# Walking a minibinder across a Sphingobacterium hydrolase

The surface covered by the starting binder is mostly one hydrophobic helix at the target's N-terminus, together with a nearby strand and loop. The target is an SGNH/GDSL hydrolase family protein from Sphingobacterium, and the binder is a helical protein of 76 residues.

Target sequence: MNLTHAIMACCATFLSVNASAKANFIFLGNEPFVQQELLADSTLPDQQAIATLLKSKTPITWLFAGNSITQGAKHTHGSRTYSEIFFERVRYEMGRYRDIIINMGVSGNTSKNVLDDFDWRVAHSKPQVVFLMIGTNDAATDKAISVEQYGENLKTLIQKIRALGAIPVLLSPTPILESHAPERANLKHYVIKMSEVVQKEQVIFVNQWEIWNGELKAKYKDQWSKLLLNDPLHPNGLGHKEMAISLFKALSIFDPKQPTCGGEYYEGYH

Starting binder: SMSKKMKEELKKVIDIVAERMPGLNPLKERLKKAVREGKPFMNIVLNAAFYLARQGYSKLDIARTMIESAKEVLAQ

Structure prediction before any mutation:
């Protein structure tokens, strides 16, 4: 059987299986075996720890570290950042009104800047969960941070977060318009490096780069950059909403009926 | 089990599919590792296909892309 015939046989099986039946296909029991080996077991302890925190009445401090995209500076024009959308999700929609959300994003920050100021930016607030989205500025040629140094910085940041007793969750950079930001043309390689580091360190990873290039480009088609970006680098308000939804899915707190997750907002009588 | 030739061909297919459907990139190196380790051919392909479906690609587009990529590899 040649390569094409073997692929066609697999595709026939794939096309014939509904979503429920894929968990029962004859080679892998209830879950696809390769996907289970590659994905679920590496982060299951942290996923279970976050699920346990969410079931507890003890308040959670959620900390967001990163750069201008996390800070939500001028680039969102006053629209909510993904951290503020997360705030509404946990404190209002999920009824966790005692939880604390801290945004420590700083415009221009690289992985080195976060590492150098870690004690203040991250450790001081004693968070239980730390979201780190960093790399867009590391890739800028004038910052002089190699892909390898970026990977070492991420590994050190992960280790320092775990030393606090906190759970790290890393978010990749979102895609940029490279033709209008040539100084960051190498950003893809920083995303790849982050994916390698989080796999080795067994860290929950929200690969926004691939979600945007796959799912969101399919959803928004040729309008994706106009609809999701404020400029070549920075997501706009809708871009931040999509980032928040990706995070909700990664933490198993996505509910499509809720406004933060894409549902309709309440409008009262007026 | 996959022959050495089939392993090299499947790794090339994975690369081409990831170029056309970037939503595969988070899994790409893990799939190639599974190929090198001699995991079952069908399991590798089905995991890639279902992963892409979870990324929002249509099942028909996924199947077409995989078949076309296999044809391209054999034409090389």
């Amino acid at each position: 059987m040649n390569l094409t015939h073997a692929i066609m046989a697999c595709c026939a099986t794939f096309l014939s299986v509904n979503a429920s039946a894929k968990a029962n296909f004859i080679f892998l029991g209830n879950e696809p075996f390769v996907q289970q080996e590659l994905l679920a077991d590496s982060t299951l302890p942290d996923q279970q720890a976050i699920a346990t925190l969410l079931k507890s009445k003890t308040p959670i401090t959620w900390l967001f570290a990163g750069n201008s995209i996390t800070q939500g500076a001028k680039h969102t024009h006053g629209s909510r950042t993904y951290s503020e959308i997360f705030f509404e999700r946990v404190r209002y929609e999920m009824g966790r009104y005692r939880d604390i959300i801290i945004n420590m994003g700083v415009s221009g920050n690289t992985s080195k800047n976060v590492l150098d100021d870690f004690d203040w930016r991250v450790a001081h607030s004693k968070p239980q969960v730390v979201f780190l989205m960093i790399g867009t500025n590391d890739a800028a040629t004038d910052k002089a941070i190699s892909v390898e140094q970026y990977g070492e910085n991420l590994k050190t940041l992960i280790q320092k977060i775990r030393a606090l007793g906190a759970i790290p969750v890393l978010l990749s950079p979102t895609p940029i318009l490279e033709s209008h930001a040539p100084e960051r043309a190498n950003l893809k390689h920083y995303v790849i490096k982050m994916s390698e580091v989080v796999q080795k360190e067994q860290v929950i990873f929200v690969n926004q780069w691939e979600i945007w290039n796959g799912e969101l480009k399919a959803k928004y088609k040729d309008q994706w950059s106009k609809l999701l970006l404020n400029d070549p680098l920075h997501p706009n308000g809708l871009g931040h909403k999509e980032m928040a939804i990706s995070l909700f899915k990664a933490l198993s707190i996505f509910d499509p009926k809720q406004p933060t997750c894409g549902g309709e907002y309440y409008e009262g009588y007026h | 089990s996959m022959s050495k030739k089939m392993k090299e061909e499947l790794k090339k297919v994975i690369d081409i599919v990831a170029e056309r459907m970037p939503g595969l990139n988070p899994l790409k190196e893990r799939l190639k590792k599974a190929v090198r380790e001699g995991k079952p051919f069908m399991n590798i392909v089905l995991n890639a296909a279902f992963y892409l479906a979870r990324q929002g690609y249509s099942k028909l587009d996924i199947a077409r892309t995989m078949i076309e990529s296999a044809k391209e590899v054999l034409a090389q």

Every structure and every change in binding described here is computed, and none is measured. Each trial mutates the working design, meaning the best design so far. Residues belong to the binder unless marked as the target's.

## Trial 1: M42L+Q55F+A63L

In helix 3, M42 rests on target C10 and Q55 has no lasting partner. In helix 4, A63 lies against target C11 and L15.

Against the starting design, M42L+Q55F+A63L is predicted to lose on binding and is dropped. The variant has no reliable placement on the target. Leucine may crowd the space around A63, but any of the three mutations could be responsible.

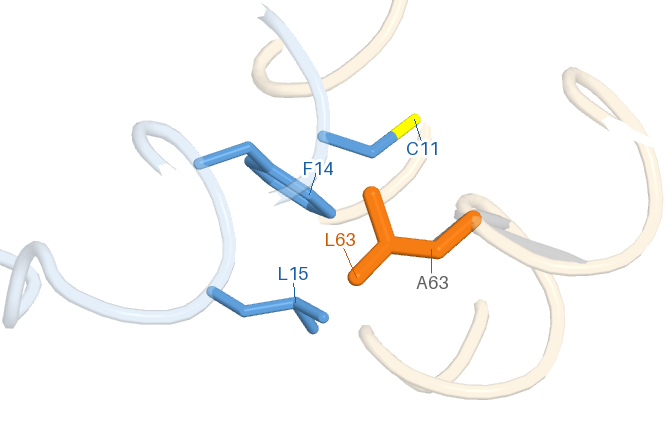
A63L overlaid on the earlier pose near target C11, F14 and L15, with the old side chain gray, the new one orange and target residues blue. In every panel, a dashed line is a polar contact in that particular model; a bond that most other predictions lack is treated as absent in the text.

## Trial 2: L74D

L74, near the end of helix 4, touches target L3.

L74D makes the predicted interaction stronger and joins the working design. Aspartate keeps the contact with target L3 and hydrogen-bonds to target T4, including its backbone. The first turn of a helix has unpaired backbone NH groups, so the carboxylate probably acts as a cap, which leucine cannot do.

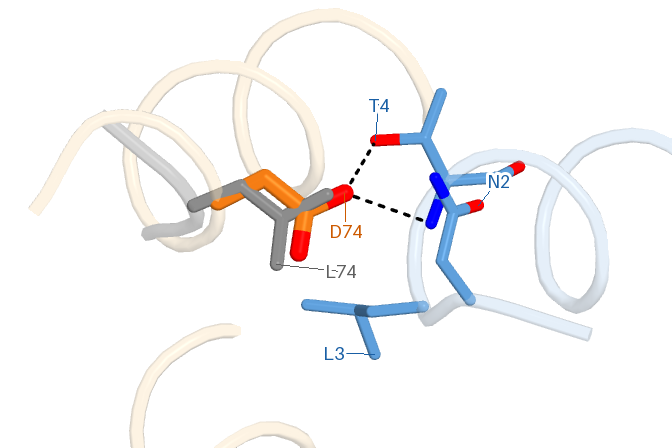
L74D beside target N2, L3 and T4.

## Trial 3: L10F+A70V+D74Q

L10, in helix 1, grazes target L3 and I7. A70 sits against target L3, T4 and I7, and D74 hydrogen-bonds to target T4.

The computed call for L10F+A70V+D74Q is weakened binding, so the working design stands. No dependable pose emerges. Added bulk and the loss of the capping charge are both plausible causes.

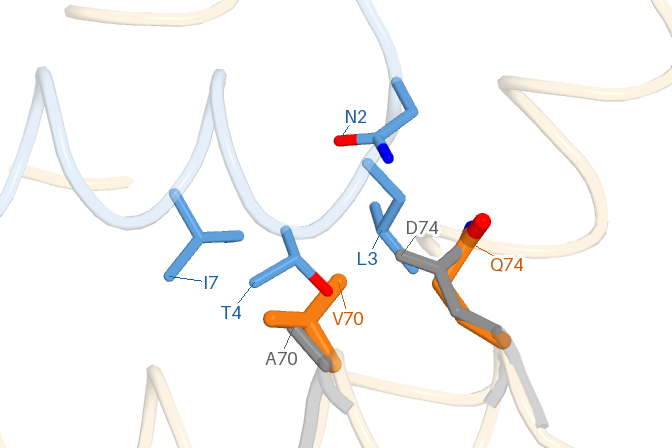
A70V+D74Q overlaid on the earlier pose near target N2, L3, T4 and I7.

## Trial 4: A70Q

Here A70 changes alone, at its contact with target L3, T4 and I7.

If the binder takes on A70Q, its engagement is expected to be severely impaired, and the mutation is discarded. The binder's position becomes uncertain. A methyl group lets helices approach closely, and a long polar side chain probably holds them apart.

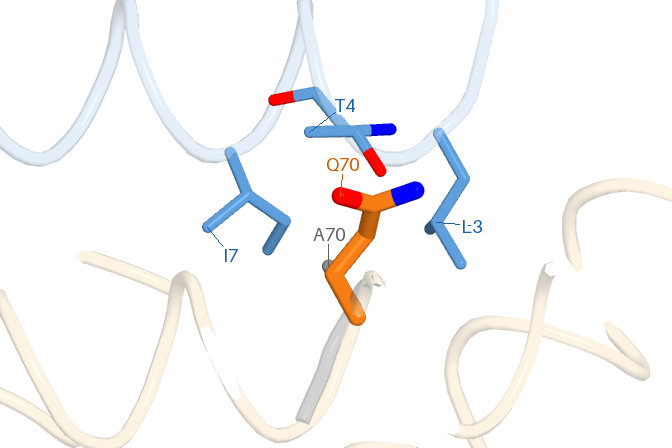
A70Q overlaid on the earlier pose near target L3, T4 and I7.

## Trial 5: E37I+L46I+K71R

E37, in helix 2, lies near the like-charged target E37. L46 contacts target F14, and K71 contacts target T4.

Next to the working design, the E37I+L46I+K71R variant is predicted to bind about equally well, and it is not adopted. The pose moves: I37 has no lasting partner, I46 meets target T13, and R71 only brushes target T4. Relief of charge repulsion may be offset by looser packing.

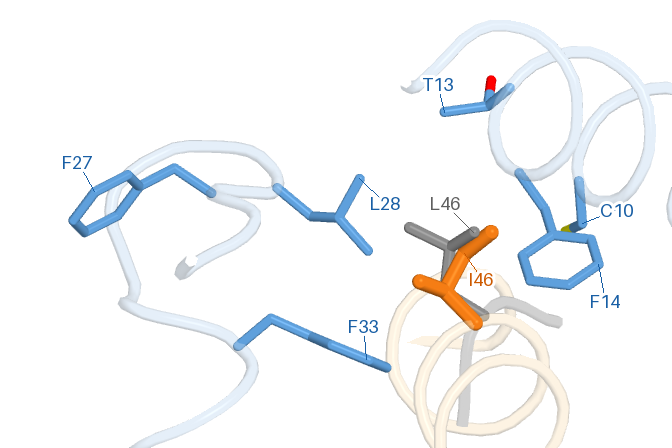
L46I among target C10, T13, F14 and F33.

## Trial 6: G23Y+P26V+E29Y+L60K

G23, P26 and E29, all in helix 2, make no persistent contact with the target. L60, in helix 4, grazes target L15.

With G23Y+P26V+E29Y+L60K in place, the binder is predicted to bind much better, and all four mutations are kept. The pose shifts and helix 2 engages a second patch. Y23 lies on target T58, P59 and Q128 and hydrogen-bonds to the backbone of that proline. V26 meets target I167, Y29 meets target P45, and K60 still only grazes target L15.

The unchanged P22 and N25 also reach the target, although N47 leaves target L38. The larger buried surface probably explains the gain, but no single mutation can claim it.

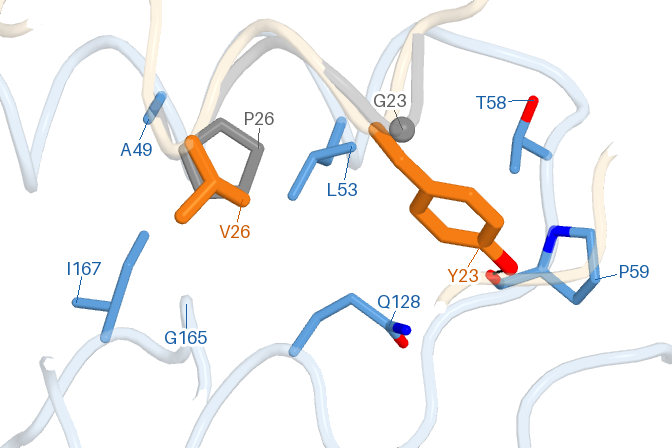
G23Y+P26V near target T58, P59, Q128 and I167.

## Trial 7: K59R

K59, in helix 4, hydrogen-bonds to the backbone of target F14 and V17 and lies against target F14 and L15.

Against the working design, K59R is predicted to lose heavily on binding and is set aside. Arginine retains the hydrogen bonds but gives up target L15. Its broader tip may fit this helix end less well, though so small a change in contacts hardly explains so large a loss.

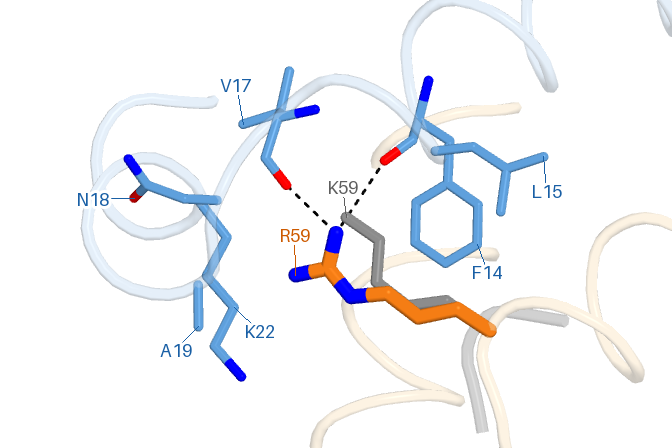
K59R beside target F14, L15 and V17.

## Trial 8: A70Q

A70, still against target L3, T4 and I7, is tested again now that helix 2 has changed.

A70Q makes the predicted interaction far weaker, and alanine stays. This time glutamine is seen keeping those contacts and hydrogen-bonding to target T4. However, V13 and V73 lose target L3, and K71 loses target T4. The new bond apparently cannot repay the disturbed packing around it.

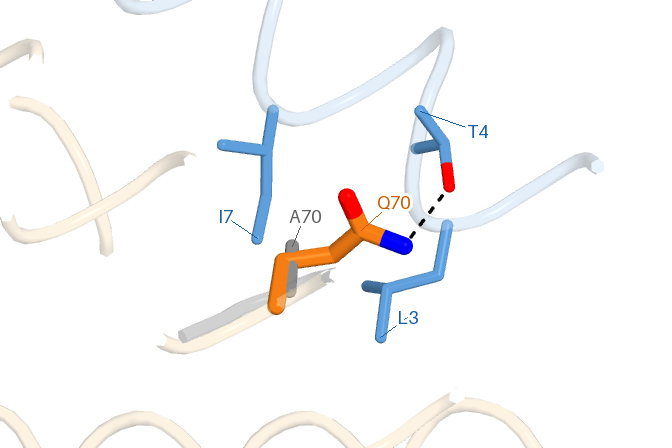
A70Q against target L3, T4 and I7.

## Trial 9: N25I+K39Y+K59R

N25 touches target T52, the loop residue K39 has no regular partner, and K59 holds the target backbone at F14 and V17.

The computed call for N25I+K39Y+K59R is improved binding, and all three enter the working design. I25 spreads across target A49, T52 and L53, Y39 hydrogen-bonds to target E37, and R59 behaves as before. Elsewhere, N47 gains a hydrogen bond to the backbone of target I26, while Y51 loses one to target G165. Since K59R fared badly alone, its companions probably supply the gain.

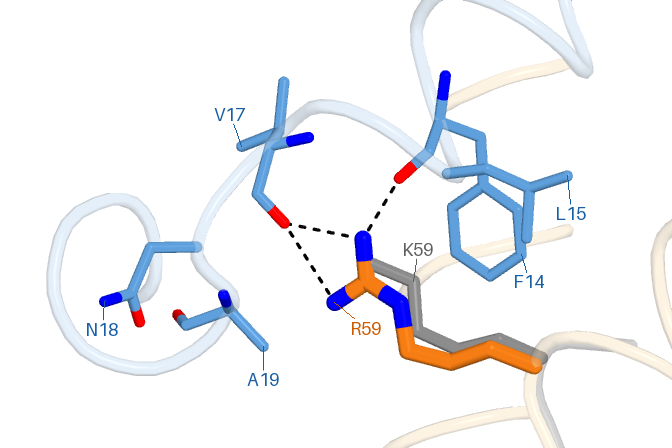
K59R near target F14, L15, V17 and A19.

## Trial 10: K11L+Y29E+D74E

K11 has no steady partner, Y29 covers target A40 and P45, and D74 caps the target helix at T4.

If the binder takes on K11L+Y29E+D74E, its engagement is expected to be impaired, so none is kept. L11 stays off the target, and E29 retains only target P45. E74 still hydrogen-bonds to target T4, but its backbone bond moves to target L3. Losing the aromatic ring or lengthening the cap could each account for the result.

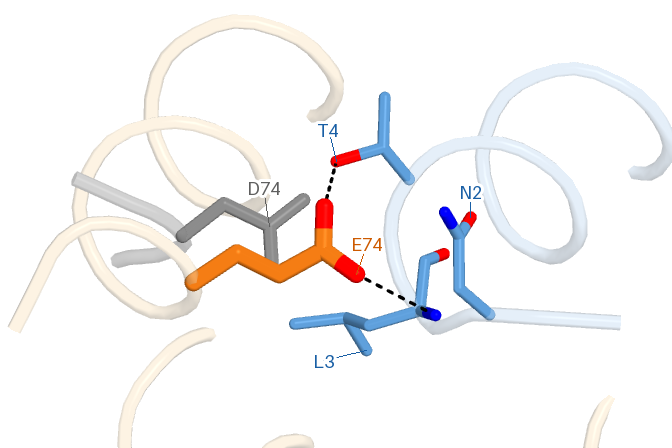
D74E beside target N2, L3 and T4.

## Trial 11: V13K+R30Q+M42A+I62V

V13 touches target L3, and R30 lies against the like-charged target R162. M42 and I62 contact target C10 and F14, respectively.

Next to the working design, the V13K+R30Q+M42A+I62V variant is predicted to bind far worse and is rejected. It has no trustworthy pose. Shrinking two nonpolar side chains and charging a third probably outweighs any relief of repulsion at position 30.

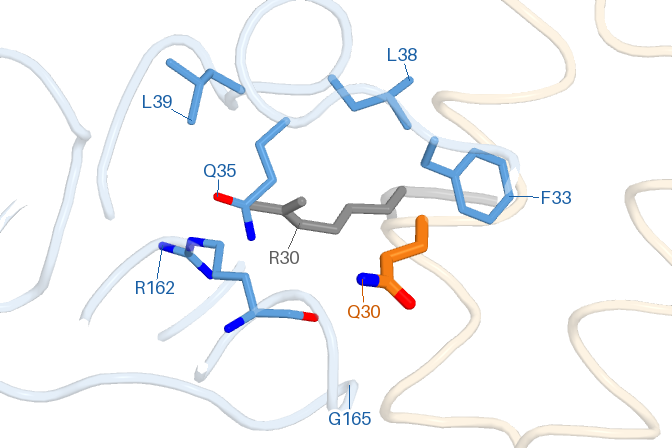
R30Q overlaid on the earlier pose near target L38, L39 and R162.

## Trial 12: V13K+A49P+A53M+V73R

V13 and V73 both touch target L3, while A49 and A53, in helix 3, lie against target F14.

With V13K+A49P+A53M+V73R in place, modelled binding is much poorer, and the working design is unchanged. Again no pose is reliable. Proline can disrupt a helix, and charges make poor neighbours for leucine, so there are several suspects.

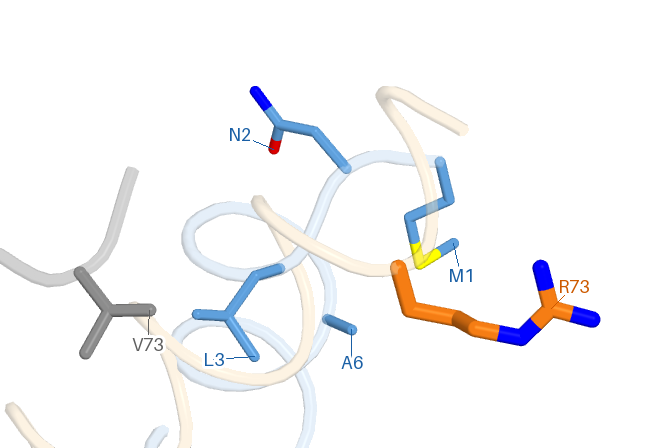
V73R overlaid on the earlier pose near target M1, N2, L3 and A6.

## Trial 13: Y23L+A49W+K71Q

Y23 covers target T58, P59 and Q128, with a hydrogen bond to the proline's backbone. A49 touches target F14, and K71 touches target T4.

Against the working design, Y23L+A49W+K71Q is predicted to lose by a wide margin and is dropped. L23 gives up target P59, while Q71 adds a backbone hydrogen bond with target T4. W49 reaches target C11, F14 and L15, but F50 loses target V17 and A53 loses target F14. Tryptophan may displace its neighbours, and the missing tyrosine hydroxyl may add to the cost.

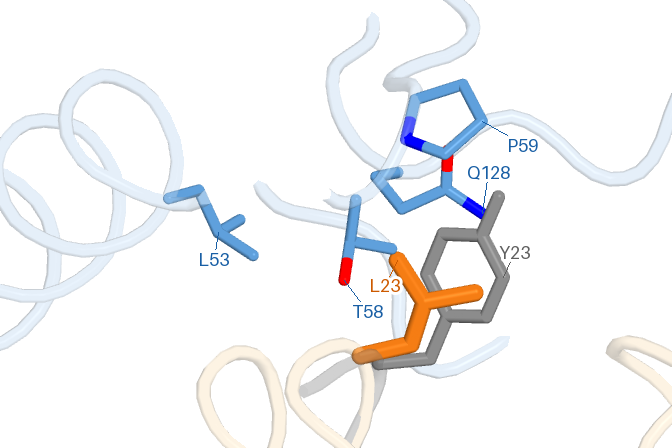
Y23L near target L53, T58, P59 and Q128.

## Trial 14: I25N

I25 lies across target A49, T52 and L53, and this mutation restores the starting residue.

I25N makes the predicted interaction far weaker, so isoleucine stays. Asparagine finds no lasting partner and the pose shifts. P22 and Y23 lose target T58, and Y23 loses its hydrogen bond to target P59. This single change suggests that nonpolar packing at position 25 anchors helix 2, and supports N25I as a contributor in trial 9.

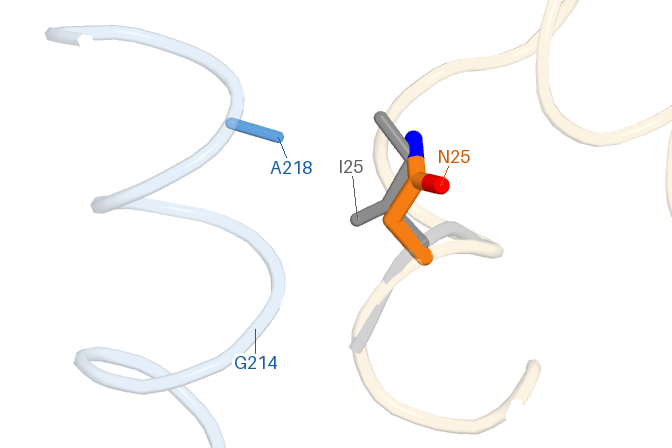
I25N shown with target G214 and A218.

## Trial 15: E9Q+L10E+A53M

E9 rests on target L3, L10 grazes target L3 and I7, and A53 touches target F14.

The computed call for E9Q+L10E+A53M is sharply weakened binding, and the set is discarded. Q9 and E10 only brush target L3, while M53 keeps target F14. The unchanged F41 loses target A6 and C10, perhaps because a charge at position 10 unsettles the nonpolar packing nearby.

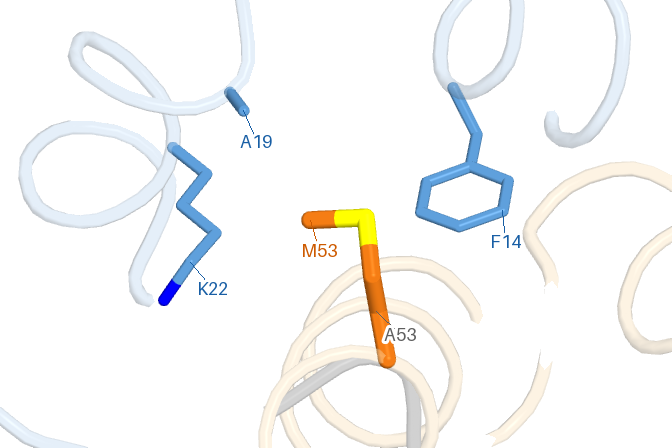
A53M near target F14, A19 and K22.

## Trial 16: A53D+Y57F+A70L

A53 touches target F14, and the loop residue Y57 grazes target T58. A70 sits against target L3, T4 and I7, with a backbone hydrogen bond to that threonine.

If the binder takes on A53D+Y57F+A70L, its engagement is expected to be greatly impaired, so none is adopted. D53 puts a charge against target F14, and F57 drifts off the target. L70 keeps its partners but loses the hydrogen bond, V13 trades target L3 for I7, and V45 loses target I7. Crowding at position 70 would fit the earlier trials, though the aspartate may also hurt.

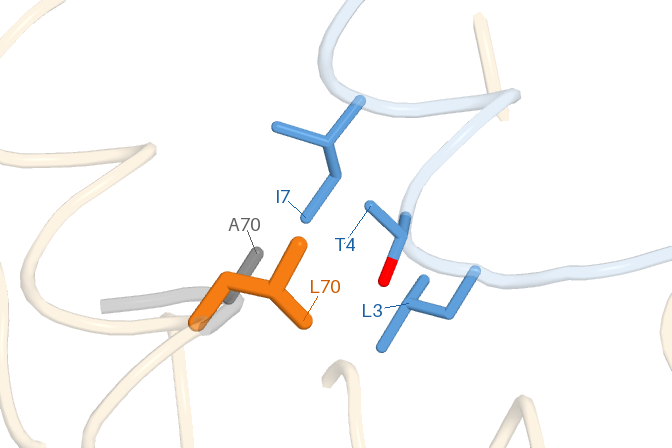
A70L against target L3, T4 and I7.

## Trial 17: K33E+Y39K+N47H

K33 touches target L38 and hydrogen-bonds to the backbone of target L39. Y39 hydrogen-bonds to target E37, and N47 to the backbone of target I26.

Next to the working design, the K33E+Y39K+N47H variant is predicted to bind better, and all three are kept. E33 only brushes target P45, K39 lies against target E37, and H47 settles on target V34 and L38. Y29 leaves target A40 but gains target Q48, A49 and a hydrogen bond to target T52. Better seating of these rings may outweigh the lost hydrogen bonds, though no mutation is isolated.

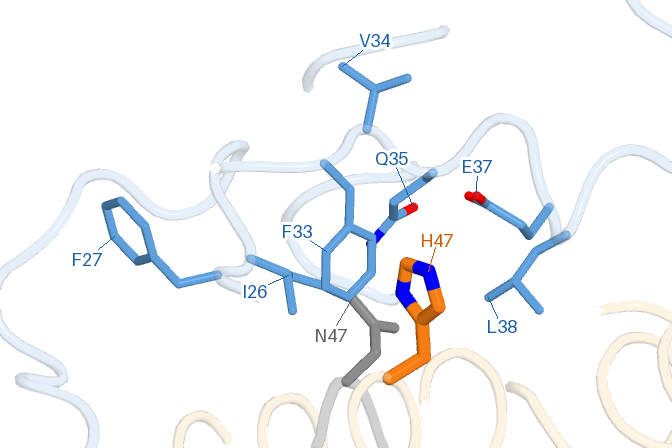
N47H among target I26, V34, E37 and L38.

## The resulting design

The design from trial 17 is the best overall, with a confidently modelled interface and far better predicted binding than the start. It carries G23Y+N25I+P26V+E29Y+K33E+N47H+K59R+L60K+L74D, with position 39 back at lysine.

Final binder: SMSKKMKEELKKVIDIVAERMPYLIVLKYRLKEAVREGKPFMNIVLHAAFYLARQGYSRKDIARTMIESAKEVDAQ

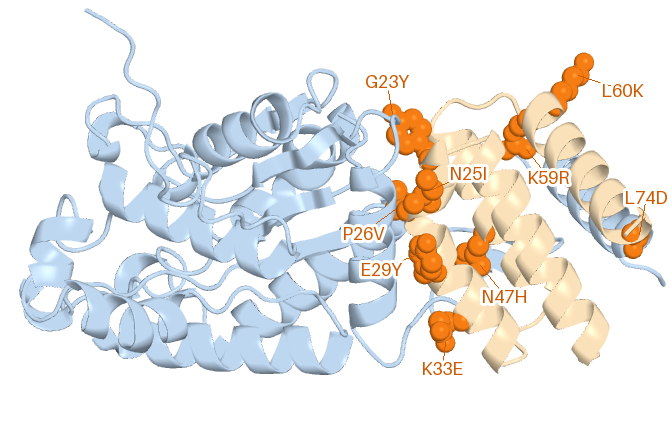
The whole final complex, with the target pale blue, the binder pale orange and side chains that differ from the start as orange spheres.

## What this target wants from a binder

Along the target's N-terminal helix, the predictions favor a close nonpolar fit from V13, F41, M42, V45, L46, F50, I62 and V73, with alanine at 49, 53, 63 and 70. The evidence for staying small is clearest at 70, since the other alanines change only in combination. Polar groups suit the helix ends: aspartate at 74 for target T4, and a basic residue at 59 for the backbone of target F14 and V17. Lysine is favored there in the only direct comparison, although the final design carries arginine.

On the second patch, the predictions favor a nonpolar anchor such as I25 against target A49, T52 and L53. Y23, V26 and Y29 extend that surface and H47 covers target V34 and L38, though their support comes from grouped mutations.

The predictions disfavor bulk at the close-set alanines, asparagine at 25, and probably new charges beside target L3 or F14 and proline within helix 3. They also warn against accepting a new hydrogen bond at the cost of neighbouring packing.